# A nanobody against a helix-turn-helix protein

The starting design was a 115-residue nanobody, modelled with its CDR2 and CDR3 loops lying across helices and neighbouring loops of a helix-turn-helix domain-containing protein from Bacillaceae. All structures and binding outcomes here were computed, and none was measured in an experiment.

Target: MEIGPLIKLHRIKQSMTQEDLAAGIVSESYLSKIENQKTDASPEVIALLCERLGIQLNAENEDMIKEKAEEWLRFFMMRIVEKNGTQSTKN

Starting nanobody: EVQLVESGGGLVQTGDSLRLSCAASGSDFGDGNKAWFRQAPGKQRELVARVNYKGYTTYADFAKVRFTISRDTAKQTVYLQMSSLRPEDTAVYYCAVFHFLDWYWGQGTQVTVSS

The two are predicted to dock like this:
Amino acid sequence: MEIGPLIKLHRIKQSMTQEDLAAGIVSESYLSKIENQKTDASPEVIALLCERLGIQLNAENEDMIKEKAEEWLRFFMMRIVEKNGTQSTKN
Amino acid sequence: EVQLVESGGGLVQTGDSLRLSCAASGSDFGDGNKAWFRQAPGKQRELVARVNYKGYTTYADFAKVRFTISRDTAKQTVYLQMSSLRPEDTAVYYCAVFHFLDWYWGQGTQVTVSS
Repeated sequence: MEIGPLIKLHRIKQSMTQEDLAAGIVSESYLSKIENQKTDASPEVIALLCERLGIQLNAENEDMIKEKAEEWLRFFMMRIVEKNGTQSTKN
Repeated sequence: EVQLVESGGGLVQTGDSLRLSCAASGSDFGDGNKAWFRQAPGKQRELVARVNYKGYTTYADFAKVRFTISRDTAKQTVYLQMSSLRPEDTAVYYCAVFHFLDWYWGQGTQVTVSS
């Protein structure tokens, strides 16, 4: 999972608006572009956004954080598939 | 694992102040974001306030002026100071910890504000 979608997922799951997350760091429209992979943000901007979200991102844990987010999505997709009566893949 | 116990709720009058407390244990309390949510009868649970591991706070619009979230890392405790309470603040208040993209909830404490 790329960093932009990771930021978006953590923001949404924590019930934060883009305004809440962006305040004092970037504009809401710029945050939207970051979350949707429409721009490359500087490492400093990414670090501030992650810190605000409570993501303690560093070289030691970055892969673990991304892997847990992908695992969460797999479980979420499994629940949708089971509810719809199909298994194994999500379109 | 995390275990959350809320306290400090009760029946109060319009204009009163009240402090809610949440005691938590487990390795995830110090690492995860903390929050207070509330749920009034017939409504969806909504965020009141949250605080990250560095102490940065975020508030719902209705709470920005009247409520303050804080944490005491040494006591593994998070607080919600509520001031100028109104009848519309009547709800069950839940302490929560964010872990693995989900909130873990306490059992909640009832706050009732009479006119």

Numbering runs sequentially along each chain, not by an antibody scheme. CDR2 lay along the target's Glu51 to Gln56, CDR3 reached its Leu9 to Gln14 and Lys68 to Trp72, and all three CDRs met its Gln14. Each variant was made from, and compared with, the best design so far, called the incumbent.

## T58V + L101I

Thr58 in CDR2 rested against the target's Asp20, while Leu101 in CDR3 nestled among its Leu9, His10, Lys13, Ala69 and Trp72. The variant ranked far worse, with no reliable binding pose. Isoleucine branches nearer the backbone than leucine and may have fitted poorly, though Thr58 also lost its hydroxyl.

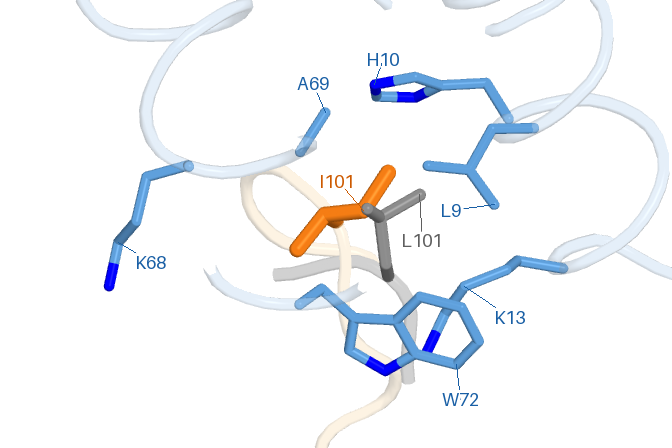
L101I beside the target's Leu9, His10, Ala69 and Trp72, with the old side chain gray, the new one orange and target residues blue. Each close-up shows one of several predicted models, with close polar atoms joined by dashes; the text follows the consensus of the predictions, so the two can differ.

## T58N + L101E

The same residues, facing the target's Asp20 and its patch around Trp72, now became polar asparagine and charged glutamate. Predicted affinity fell sharply, and the placement was uncertain. Burying a carboxylate among largely nonpolar groups is costly, which could explain the result.

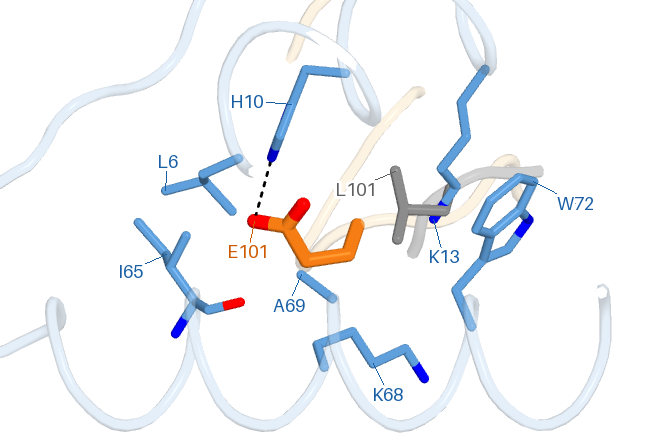
L101E near the target's His10, Lys13, Ala69 and Trp72.

## N33Y + R50I

Asn33 in CDR1 and Arg50 in CDR2 both hydrogen-bonded to the target's Gln14, and to its backbone at Leu53 and Arg52 respectively. This pair of mutations ranked much lower and gave no dependable pose. Isoleucine cannot reproduce arginine's hydrogen bonds, and tyrosine may have crowded the site.

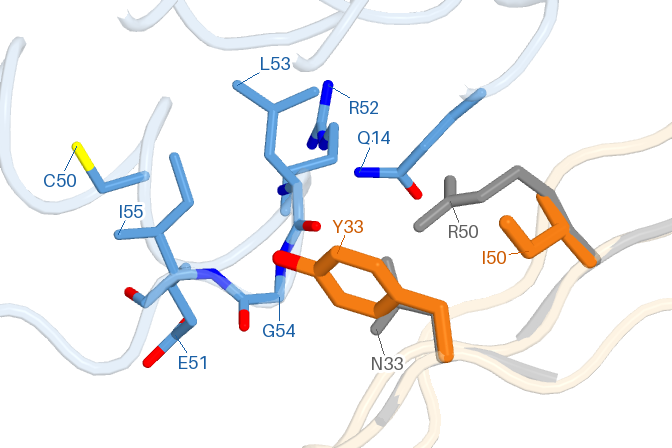
N33Y + R50I overlaid on the incumbent's pose, near the target's Gln14, Arg52 and Leu53.

## K54Q + W103Y

Lys54 in CDR2 touched the target's Glu51. Trp103 in CDR3 lay on the target's Gln14 and hydrogen-bonded to its Lys13 backbone. The variant ranked far worse, without a trustworthy pose. Losing either the positive charge near Glu51 or the indole's hydrogen-bond geometry might have been responsible.

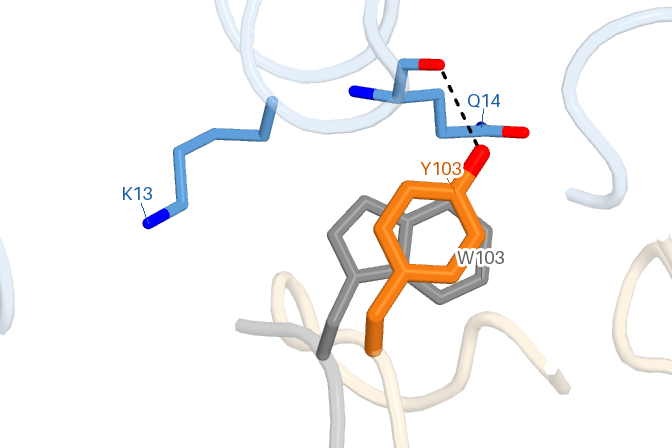
W103Y beside the target's Lys13 and Gln14.

## F100Y + D102Y

In CDR3, Phe100 leaned on the target's Lys68, while Asp102 formed a salt bridge with its Lys13 and a hydrogen bond with its Trp72. Predicted affinity fell steeply, and no clear pose emerged. The mutations removed a carboxylate and added bulk, either of which could have disturbed the loop.

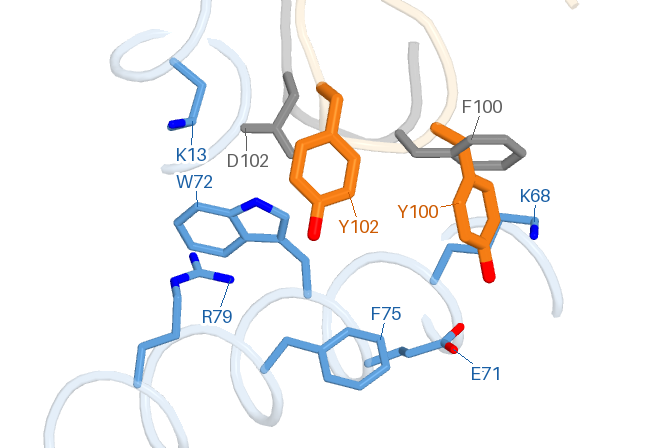
F100Y + D102Y overlaid on the incumbent's pose, near the target's Lys13, Lys68 and Trp72.

## N33E + F100V

Asn33 bonded to the target's Gln14 and Leu53 backbone, and Phe100 covered its Lys68. With both replaced, the design ranked far lower, and its docking was unresolved. Glutamate cannot donate hydrogen bonds as asparagine does, and valine may have been too short to reach Lys68.

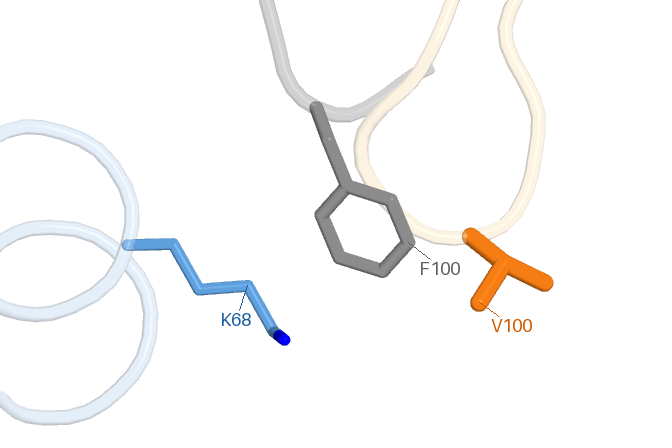
F100V overlaid on the incumbent's pose, beside the target's Lys68.

## D31N + G32Y

In CDR1, Asp31 only grazed the target's Gln56, and Gly32 had no lasting contact. The variant ranked better and became the incumbent.

The backbone of Asn31 now hydrogen-bonded to the target's Gln56, while Tyr32 made no steady contact. Framework Leu47 reached the target's Ser15, and Phe100 its Ala69. However, Tyr56 lost its hydrogen bond to the target's Arg52, and Asp102 its salt bridge to Lys13. Replacing flexible glycine may have steadied CDR1, but neither mutation was tested alone.

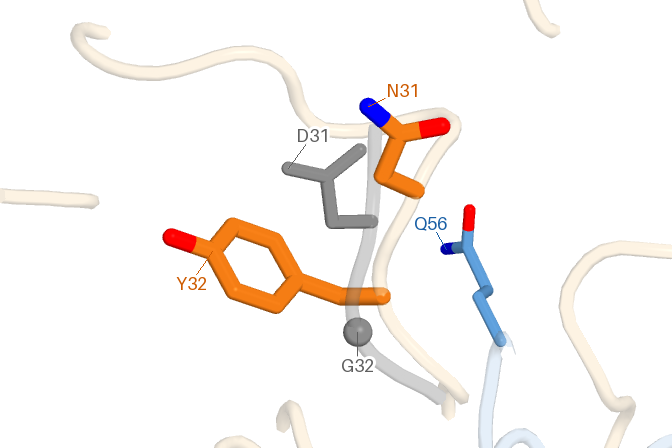
D31N + G32Y with the target's Gln56.

## T58S + D102E

Thr58 still touched the target's Asp20, and Asp102 hydrogen-bonded to its Trp72. This combination ranked worse than the new incumbent.

Glu102 kept the bond and added packing on Trp72, but Ser58 drifted out of contact. Leu47 left the target's Ser15, and Arg50 lost its bonds to the target's Gln14 and Arg52 backbone. Threonine's methyl group may have helped seat this side of the nanobody.

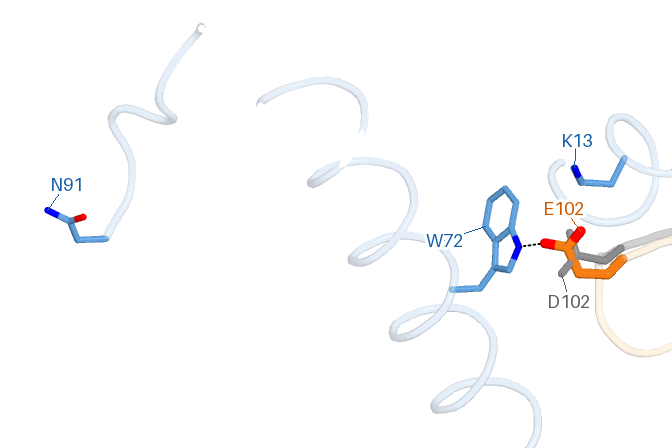
D102E near the target's Lys13, Trp72 and Asn91.

## Y53P + F100G

Tyr53 in CDR2 spanned the target's Glu51, Gly54 and Gln56, while Phe100 lay against its Ile65, Lys68 and Ala69. Predicted affinity fell a long way.

Pro53 reached only Gly54, Gly100 merely brushed Lys68 and Trp72, and Asp102 lost its bond to the target's Trp72. Removing both aromatic rings probably stripped away too much packing surface.

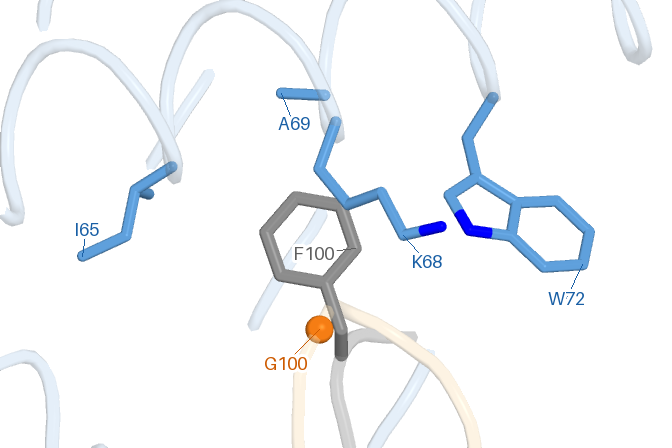
F100G near the target's Ile65, Lys68, Ala69 and Trp72.

## N33V + D102E

Asn33 hydrogen-bonded to the target's Gln14 and Leu53 backbone, and Asp102 to its Trp72. The variant ranked higher, and both mutations joined D31N + G32Y in the incumbent.

Val33 traded its hydrogen bonds for packing on Gln14. The longer Glu102 stayed bonded to Trp72 and packed against both it and the target's Asn91, while Asn31 lost its backbone bond to the target's Gln56. Closer packing may have outweighed the polar losses. D102E had ranked worse alongside T58S, so it did not guarantee a gain.

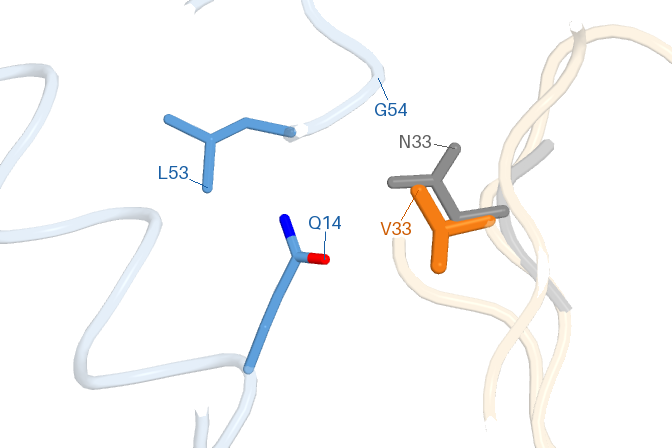
N33V beside the target's Gln14, Leu53 and Gly54.

## V33S + K54Y

Val33 sat against the target's Gln14, and Lys54 against its Glu51. Changing them made the design rank far worse.

Ser33 scarcely reached the target, although Tyr54 spread over its Glu51, Gly54 and Gln56. Asn31 regained its bond to Gln56, and the nanobody's Asn52 met Gly54. Meanwhile Tyr53 lost Gly54, Leu47 lost Ser15, and Arg50 lost its bond to the target's Arg52 backbone. The new contacts apparently came at the expense of more useful ones.

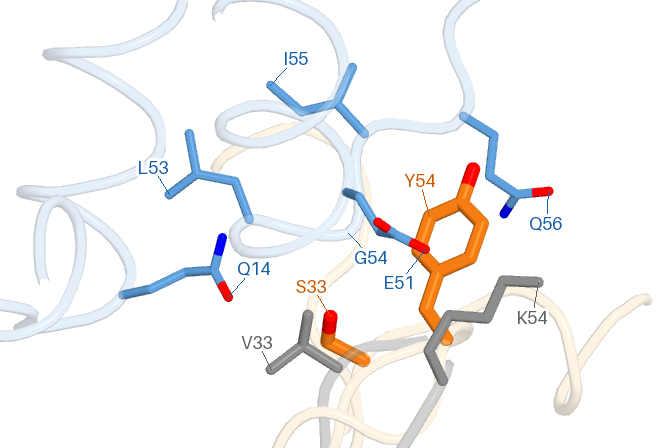
K54Y + V33S near the target's Gln14, Glu51, Gly54 and Gln56.

## V33A + Y53I

Val33 packed on the target's Gln14, and Tyr53 covered its Glu51, Gly54 and Gln56. Predicted affinity fell heavily, with no well-defined pose. Both replacements were smaller and may have left gaps at the interface.

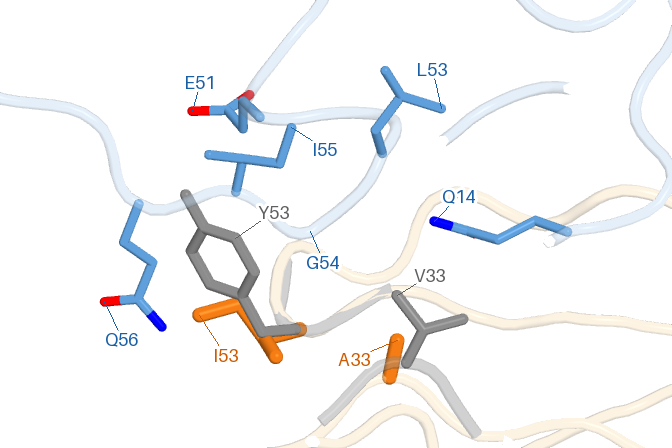
Y53I + V33A overlaid on the incumbent's pose, near the target's Gln14, Glu51, Gly54 and Gln56.

## N31E + Y56F

Asn31 made only glancing contact with the target's Gln56. Tyr56 in CDR2 packed on the target's Arg52 and, in this incumbent, hydrogen-bonded to it again. The variant ranked lower.

Glu31 bonded to Gln56 through backbone and side chain, while Phe56 kept only the packing. The missing hydroxyl or added negative charge may have mattered, but D31N + G32Y had improved despite losing the same Arg52 bond, so these contacts do not settle the cause.

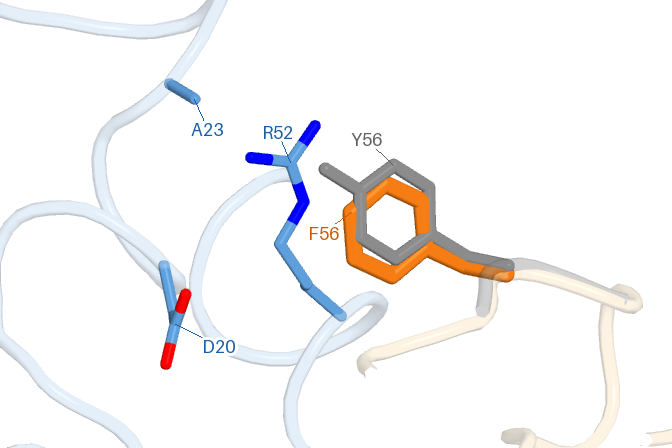
Y56F near the target's Asp20, Ala23 and Arg52.

## F100W + W103H

Phe100 contacted the target's Lys68 and Ala69, while Trp103 engaged its Lys13 backbone and Gln14. The result ranked much worse and could not be placed with confidence. Tryptophan may have been too bulky at 100, or histidine too small at 103.

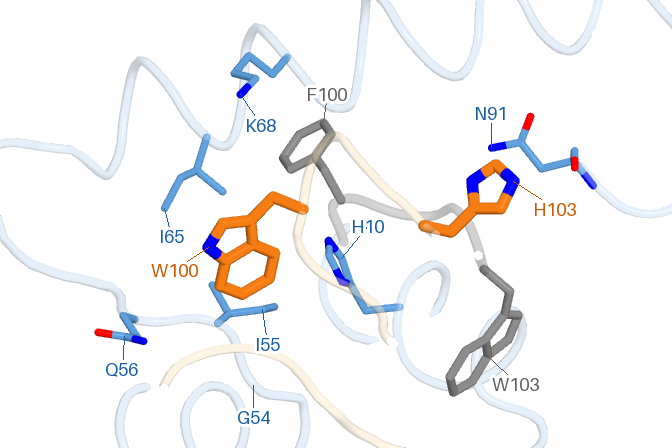
F100W + W103H overlaid on the incumbent's pose, with target residues including His10, Ile65 and Lys68.

## K54Y + Y104H

Lys54 lay against the target's Glu51, whereas Tyr104 in CDR3 had no consistent target contact. Predicted affinity fell sharply, and the pose was unreliable. A second setback involving K54Y suggested that lysine suited its acidic neighbour, although Tyr104 might have supported the loop's shape.

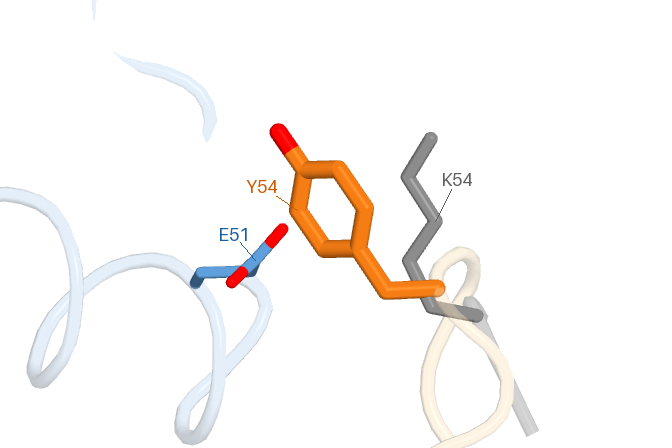
K54Y beside the target's Glu51.

## Y56E + F100E

Tyr56 packed against and bonded to the target's Arg52, and Phe100 rested on its Lys68 and Ala69. With glutamate at both positions, the design ranked far lower and lacked a convincing pose. Despite the nearby positive residues, charge seemed a poor substitute for aromatic surface.

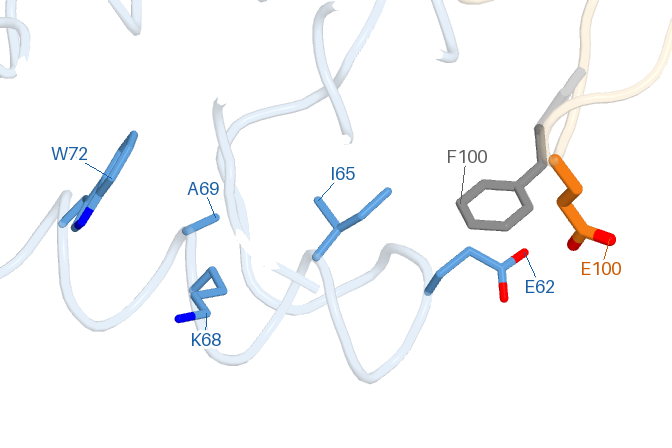
F100E near the target's Ile65, Lys68, Ala69 and Trp72.

## T58Y + E102T

Thr58 touched the target's Asp20, while Glu102 bonded to its Trp72 and packed on Trp72 and Asn91. The variant ranked far worse, and its binding mode remained uncertain. Tyrosine may have been oversized at 58, or threonine too short at 102.

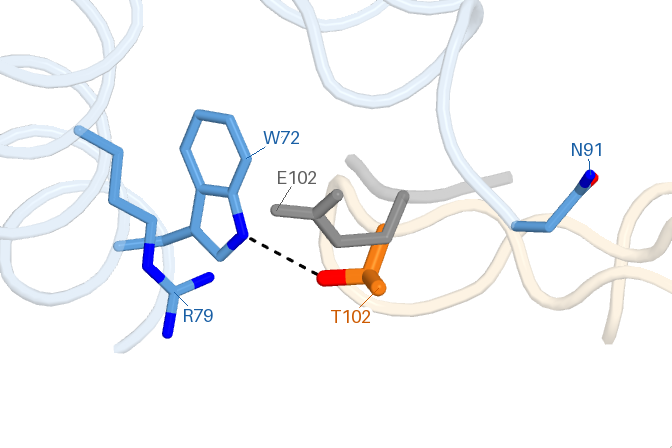
E102T near the target's Trp72, Arg79 and Asn91.

## The final design

The best design carried D31N + G32Y + N33V + D102E. It ranked far better than the start, with moderate confidence in its predicted interface.

Final nanobody: EVQLVESGGGLVQTGDSLRLSCAASGSDFGNYVKAWFRQAPGKQRELVARVNYKGYTTYADFAKVRFTISRDTAKQTVYLQMSSLRPEDTAVYYCAVFHFLEWYWGQGTQVTVSS

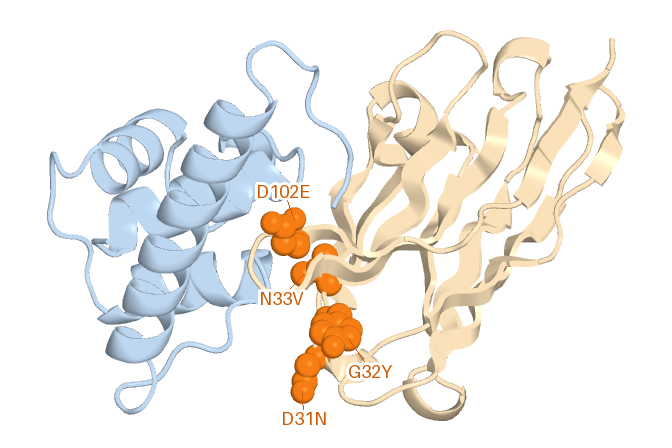
The final complex, with the target pale blue, the nanobody pale orange and side chains that differ from the start as orange spheres.

## What this target wants from a binder

Because mutations came in pairs, preferences at single positions remain inferences. Around the target's Gln14, the predictions favored compact, nonpolar Val33, packing from Phe98, and hydrogen bonding from Arg50 and Trp103. In CDR1, Asn31 and Tyr32 were favored together despite little direct contact.

At the target's Leu9, His10, Lys68, Ala69 and Trp72, the predictions favored hydrophobic Phe100 and Leu101, flanked by an acidic residue at 102 that bonded to Trp72. Along the target's Glu51 to Gln56, the preferred design kept Asn52 for backbone hydrogen bonds, aromatic Tyr53 and Tyr56, and positively charged Lys54. Small, branched Thr58 covered the target's Asp20.

The predictions argued against shrinking positions 33, 53 or 100, placing acids at 100 or 101, and removing the acid at 102. Even conservative substitutions at 58, 100, 101 and 103 appeared only in lower-ranking variants, and extra contacts did not by themselves raise predicted affinity.